Engineer: How can a helical minibinder satisfy a site where aromatic and aliphatic side chains sit beside histidines, threonines and charged groups? The target is a 2'-5' RNA ligase family protein from Maritalea.

Target sequence: MGSAVSLVARNKSARAITHLWQEVSGFETSPSMPTLNYPPHFTFAMFEHVTGAQLKRQLNEVFKRTKPVRVTFDKIKFFDVEPMVVWAAPVQVPRLLALHHEIHGQVDAAKCRANYLPGKWHPHCTLATQIDPANREAVLRYINAEIGEFDVIFNSIEIIEFSPIEVIKQWRLDL

Starting binder: SDEETIKELRKILKEYPNLSKKEKMFYIDIMLDEQIFLEEEGKEPREEFRKIFSEFLKAFRELLKR

Here is the predicted structure of the unmutated complex.
């Protein structure tokens, strides 16, 4: 493994997602997302054989000038694996995709996992990972109900090294 | 490639029980990103990938029971 770049919501608007975490945890055998002590986030990129220090050097100037990203969510989706996984899908956000593209302009694409490359990346925000099979129909009814739109402001960019997981640098984004 | 991805995931799976809760969750997010990518590309996920994903999720379940 190597390192990752995450966009994180460290502000009150994150409550829209953490509220969903609490609601969907009622369908889980044990709460998953509420127990992690890490805020709602997107993973922009995953790099092989690139250290966090290298990413910090390559991305610092971009992230120093980056502004917060407002993201609208309007859909909840799922994968029917065992246990079932549930996530929130964003409305297409040009600003989010532009930032993602800018990151990849600074780092070696050959070292990035293919699903994070520009044009291949499909952002998501995980809601539940431990759906109890007994609650399958109940969670599907919940997902199919009209949830409405909500906005979250993502105001922190973080570089994470793996094995062990460590946030090695954070940029707090200001207007 | 799919084959390289599967090899890497199997390697991580061997070490997964020793990972922290946060580490385990980040690997679940990676697996979810891969699954979403395959669906958007119109590809059927390989049976082996589905099994590996389920194994990660079940290992996380065991951690949460503690």
């Amino acid at each position: 493994m190597g390192s990752a770049v995450s966009l994180v919501a460290r502000n009150k608007s994150a409550r829209a997602i953490t509220h969903l975490w609490q609601e969907v945890s009622g369908f889980e055998t044990s709460p998953s997302m509420p127990t992690l002590n890490y805020p709602p986030h997107f993973t922009f990129a995953m790099f092989e054989h690139v250290t966090g220090a290298q990413l910090k050097r390559q991305l610092n100037e971009v992230f120093k000038r980056t502004k917060p990203v407002r993201v609208t969510f309007d859909k909840i989706k799922f994968f029917d694996v065992e246990p079932m996984v549930v996530w929130a899908a964003p409305v297409q956000v040009p600003r989010l995709l532009a930032l993602h593209h800018e990151i990849h302009g600074q780092v070696d694409a050959a070292k990035c996992r293919a699903n994070y490359l520009p044009g291949k990346w499909h952002p998501h925000c995980t809601l539940a990972t431990q759906i109890d099979p007994a609650n399958r129909e109940a969670v599907l009814r919940y997902i199919n109900a009209e949830i409405g739109e909500f906005d979250v402001i993502f105001n922190s960019i973080e570089i994470i090294e793996f094995s062990p997981i460590e946030v090695i640098k954070q940029w707090r984004l200001d207007l | 490639s799919d084959e390289e991805t599967i090899k890497e995931l199997r390697k991580i799976l061997k070490e997964y029980p020793n990972l922290s809760k946060k580490e385990k969750m980040f690997y679940i997010d990676i697996m979810l990103d891969e699954q979403i990518f395959l669906e958007e590309e119109g590809k059927e996920p390989r049976e082996e990938f589905r099994k590996i994903f389920s194994e990660f999720l079940k290992a996380f379940r065991e951690l949460l029971k503690r």

Analyst: It has to cover the greasy surfaces without stranding polar groups. Every structure and outcome here is a computed prediction, with no laboratory measurement behind it.

Engineer: Binder Q35, in helix 2, rests against target F79. Does Q35H weaken binding?

Analyst: Yes, predicted binding is far weaker, so the starting design remains the incumbent, our best so far. No reliable pose emerges to explain why.

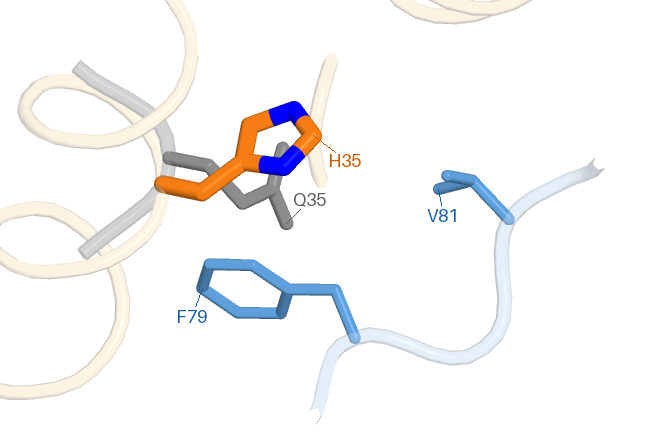
Q35H, overlaid on the earlier pose near target F79 and V81, with the old side chain gray, the new orange and target residues blue. Each close-up shows one of several predicted models, with close polar atoms joined by dashes; a bond that most other predictions lack is treated as absent in the text.

Engineer: Binder L64, in helix 3, touches target S30, S32 and Q130. Will L64I strengthen engagement?

Analyst: No, modelled engagement is much weaker, and the binder cannot be placed confidently. Branching near the backbone may suit this helix end poorly.

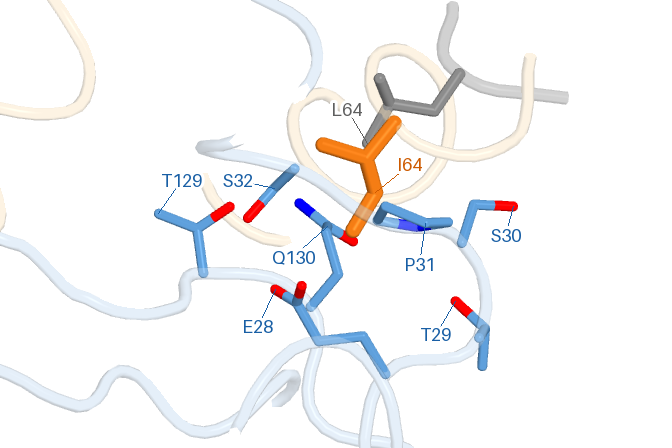
L64I, overlaid on the earlier pose near target S30, S32 and Q130.

Engineer: Binder E39, in helix 2, also meets target F79. Is E39K bad news?

Analyst: Yes, for predicted binding. The pose is uncertain, so contacts cannot explain the cost of reversing this charge.

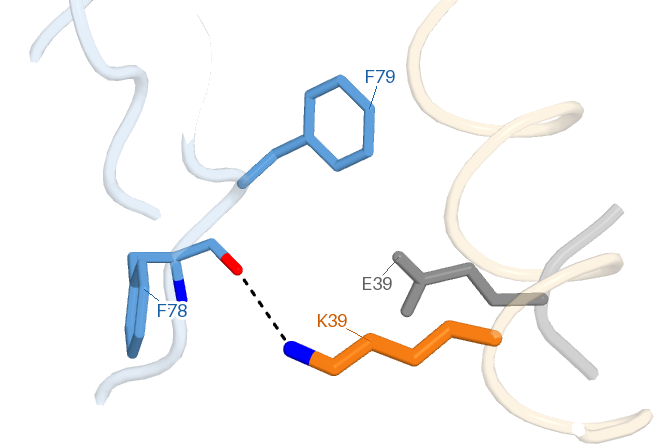
E39K near target F78 and F79.

Engineer: Binder L32, in helix 2, lies against target F79, V85, W87, H124 and T126. Does the L32I mutant bind more tightly?

Analyst: Yes, far more tightly in the prediction, and it becomes the incumbent. I32 keeps those partners except T126, while binder L57 gains target V81. Branching near the backbone probably suits this largely hydrophobic patch better.

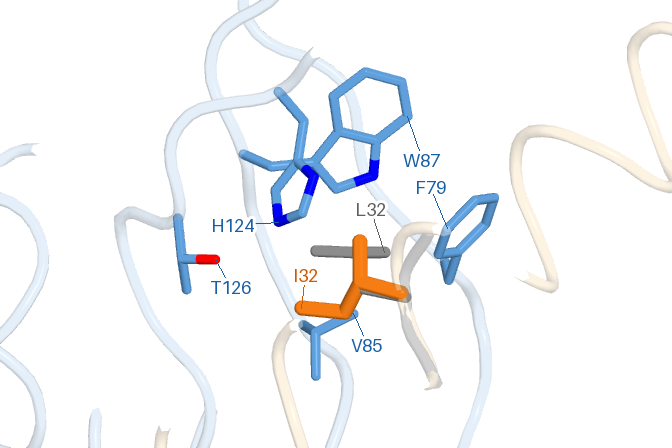
L32I among target F79, V85, W87, H124 and T126.

Engineer: In helix 2, binder I30 touches target M46, and binder D33 hydrogen-bonds to target Y116 and H124. Does I30E/D33N weaken binding?

Analyst: No, computed binding strengthens, and both mutations carry forward. E30 forms a salt bridge with target R113, while N33 hydrogen-bonds to the target backbone at N115, K120 and H122. Either could account for the gain.

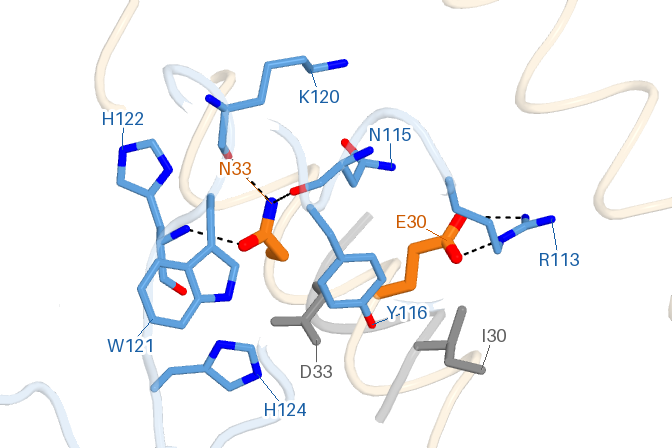
I30E/D33N near target R113, N115, K120 and H122.

Engineer: Binder E23 hydrogen-bonds to target S163, I28 grazes target T129, I32 occupies the hydrophobic patch, and F37 meets target K120 and H122. Will E23D/I28L/I32V/F37L strengthen engagement?

Analyst: No, it is predicted to be far weaker, with no dependable pose. Shrinking three contacting side chains of helix 2 together may remove too much.

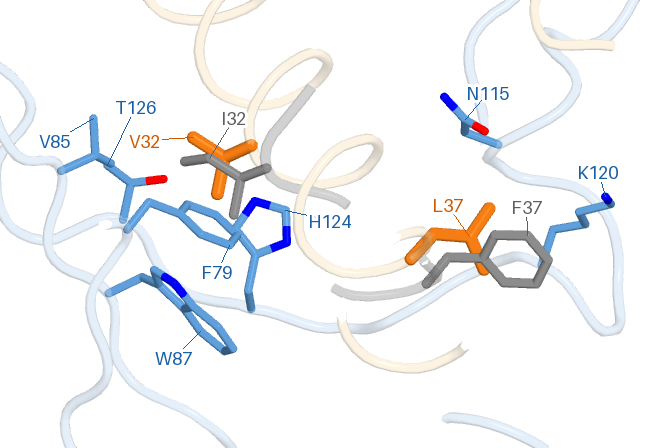
I32V and F37L near target F79, W87, K120 and H124.

Engineer: Binder R61, in helix 3, leans on target Q130. Is R61Q bad news?

Analyst: Neither good nor bad, as modelled, so the incumbent stays. Q61 keeps that contact and hydrogen-bonds to target T29, suggesting the charge is dispensable.

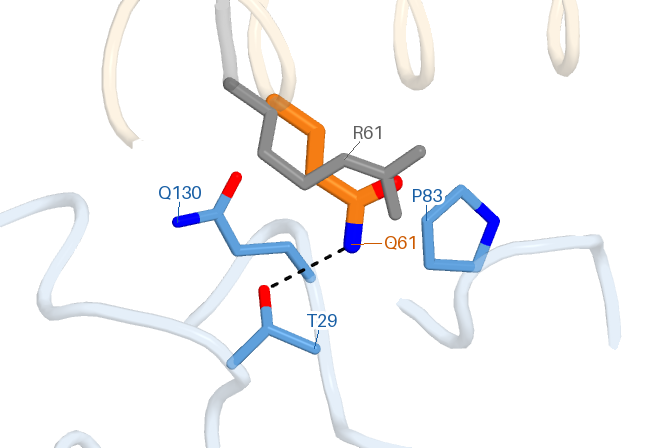
R61Q near target T29, P83 and Q130.

Engineer: Binder N33 bonds to the target backbone at N115, K120 and H122. Does N33Q bind more tightly than the incumbent?

Analyst: No, expected binding is essentially unchanged, and N33 stays. The longer amide still reaches the N115 and H122 backbone, which apparently suffices.

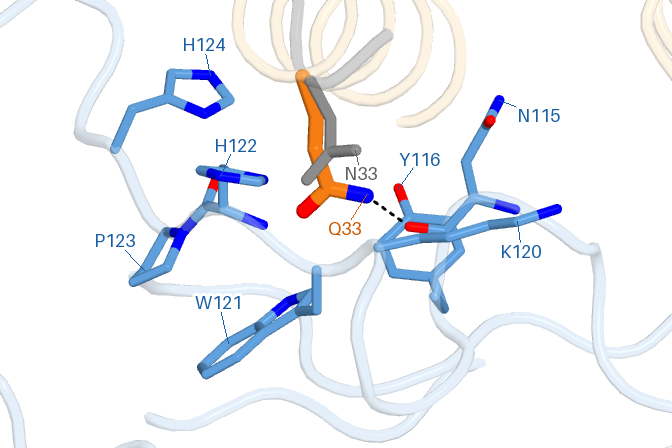
N33Q near target N115, K120, W121 and H122.

Engineer: In helix 3, binder F60 contacts target L36 and T129, and L64 contacts target S32. Does F60Y/L64Y weaken binding?

Analyst: No, predicted binding is about the same, and neither is kept. Y60 meets target Q130, and the Y64 backbone bonds to target S30. This polar region seems to accommodate the pair without rewarding it.

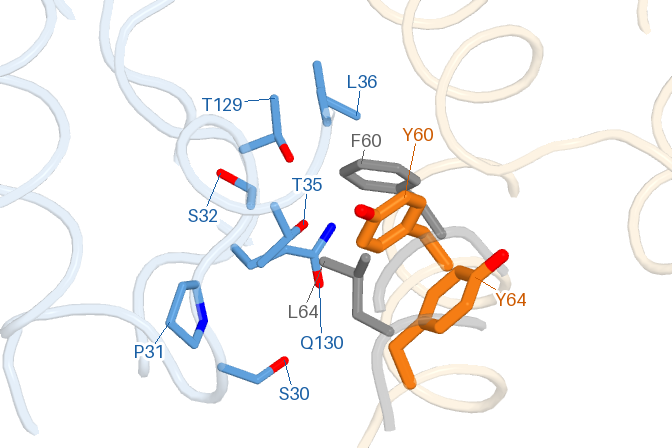
F60Y/L64Y near target S30, S32, L36 and Q130.

Engineer: Binder E34 forms a salt bridge with target K120, and F53, in helix 3, touches target V81. Will E34R/F53Y strengthen engagement?

Analyst: No, computed engagement falls sharply. R34 meets target N115 but loses the bridge, and Y53 only brushes target V85. A positive charge near K120 or looser helix 3 packing could be responsible.

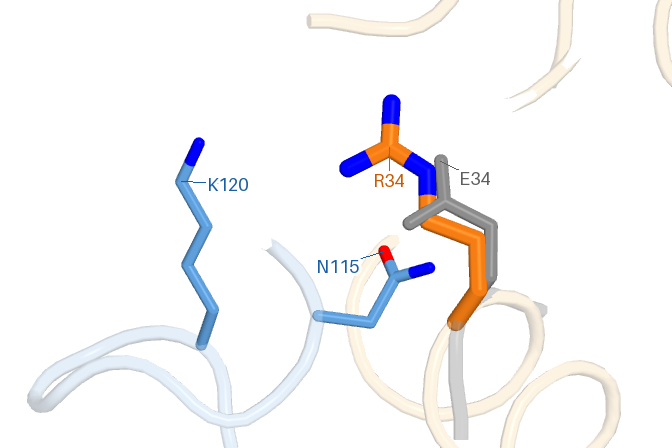
E34R near target N115 and K120.

Engineer: Binder F26 nestles against target A4, T43, M46 and F162. Binder E30, Q35 and K58 meet target R113, F79 and E82, respectively. Is F26L/E30R/Q35R/K58R bad news?

Analyst: Yes, very bad for predicted binding. L26 retains only F162, and R30 faces the like charge of R113. Both are plausible causes, though neither is isolated. R35 still touches F79, while R58 makes little contact.

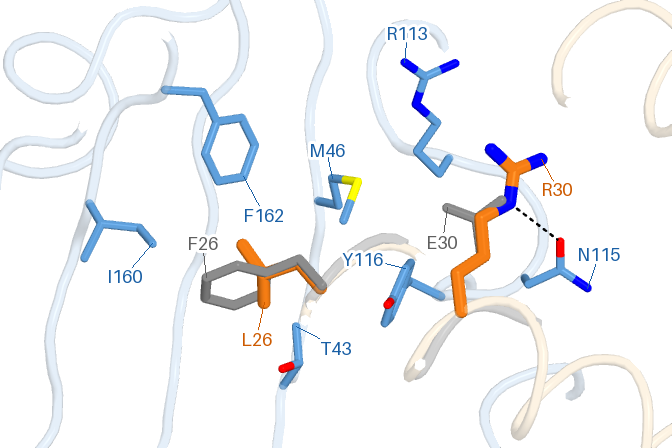
F26L and E30R near target M46, R113 and F162.

Engineer: Binder E30 pairs with target R113, and F60 rests on target L36 and T129. Does the E30D/F60L mutant bind more tightly?

Analyst: No, computed binding is essentially unchanged, and the incumbent stays. D30 keeps the salt bridge and hydrogen-bonds to target N115, while L60 only grazes target T129 and Q130. A shorter acid seems adequate here.

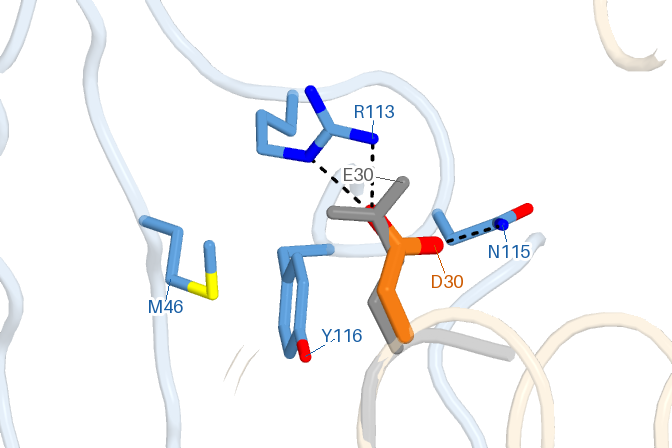
E30D near target R113, N115 and Y116.

Engineer: Binder F26 sits against target A4, T43, M46 and F162, while Y27 touches target M46 and R113, F53 target V81, and L64 target S32. Does F26L/Y27E/F53W/L64I weaken binding?

Analyst: Yes, modelled binding is far weaker. E27 gains a salt bridge to R113 and W53 spreads over target F79, V81 and V85, so those contacts hardly explain it. F26L and L64I are suspects, each having appeared in another large loss.

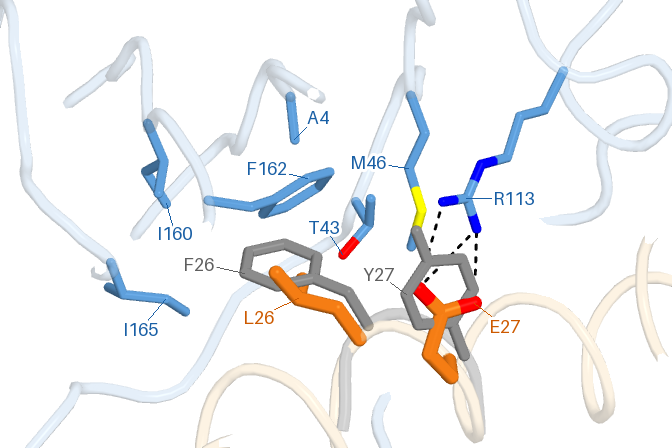
F26L and Y27E near target M46, R113, F162 and I165.

Engineer: Binder K22 touches target I165, E34 pairs with target K120, Q35 meets target F79, and R61 meets target Q130. Will K22M/E34M/Q35H/R61Q strengthen engagement?

Analyst: Yes, predicted engagement is stronger, and all four join the incumbent. M22 adds target L36 and Y38, plausibly a good hydrophobic match. M34 trades the bridge for contact with target N115, H35 adds target W87, and Q61 hydrogen-bonds to target T29 and Q130. No single mutation can take the credit. Q35H alone is very costly in the starting design, so its effect probably depends on its neighbours.

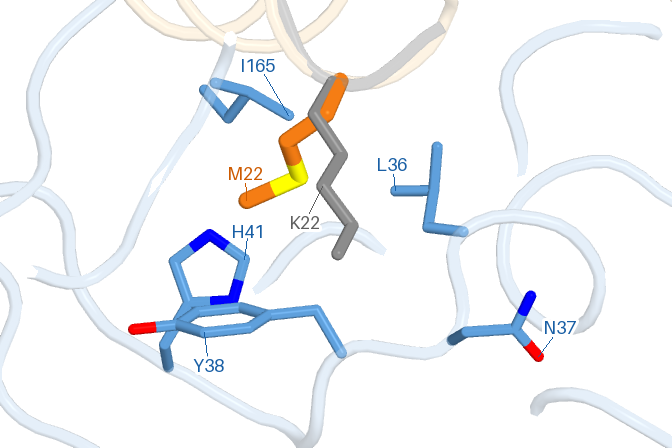
K22M near target L36, Y38 and I165.

Engineer: Binder I32 now lies against target V85, W87, H124 and T126. Is I32V bad news?

Analyst: Neither good nor bad in the prediction, so I32 stays. V32 touches target F79, W87 and H124. Valine branches like isoleucine, which may be what this patch prefers.

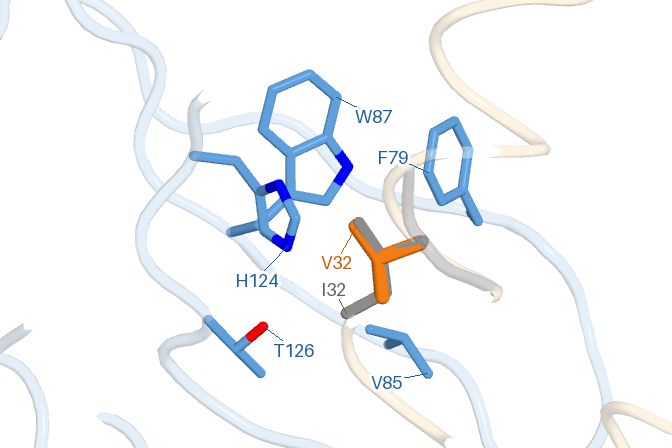
I32V among target F79, V85, W87, H124 and T126.

Engineer: Binder E30 bridges to target R113 and hydrogen-bonds to target N115. Does E30Q bind more tightly than the incumbent?

Analyst: No, expected binding is weaker. Q30 hydrogen-bonds to both, but the salt bridge is gone, as is one between binder E8 and R113. The negative charge itself appears to matter.

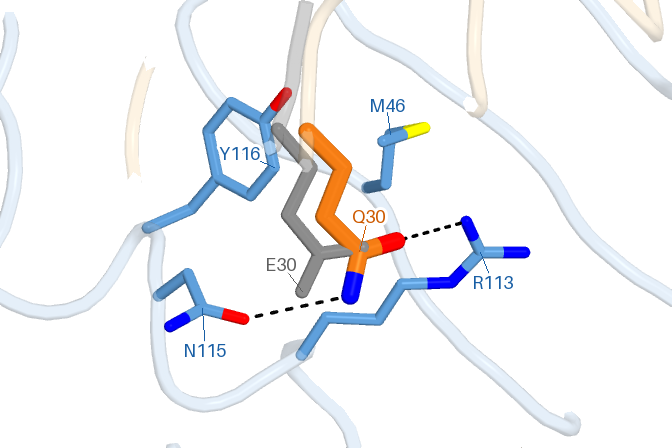
E30Q near target M46, R113, N115 and Y116.

Engineer: Which design is best overall?

Analyst: The one carrying K22M/I30E/L32I/D33N/E34M/Q35H/R61Q. It is predicted to bind far better than the start, with a confidently modelled interface.

Final binder: SDEETIKELRKILKEYPNLSKMEKMFYIDEMINMHIFLEEEGKEPREEFRKIFSEFLKAFQELLKR

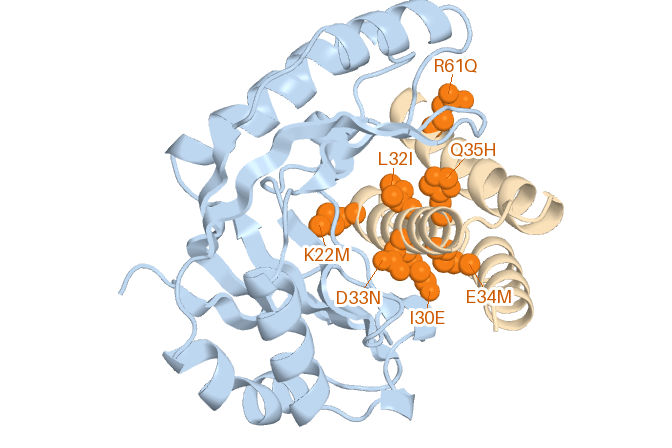
The final complex, with the target pale blue, the binder pale orange and side chains that differ from the start as orange spheres.

Engineer: What does this target want from a binder?

Analyst: The predictions favor an interface carried by helix 2. The clearest preferences are isoleucine or valine at binder position 32, against target W87 and H124, and an acid at 30, facing target R113. Less directly, they favor an amide at 33 to bond with the target backbone, phenylalanine at 26 against target M46 and F162, and perhaps methionine at 22 beside target L36 and Y38. In helix 3, binder F53 and L57 add hydrophobic contact around target V85.

They disfavor neutralizing position 30, lysine at 39 and isoleucine at 64. Arginine at 30 or 34 and shrinking several helix 2 side chains together also look risky, though that evidence comes only from combined mutations.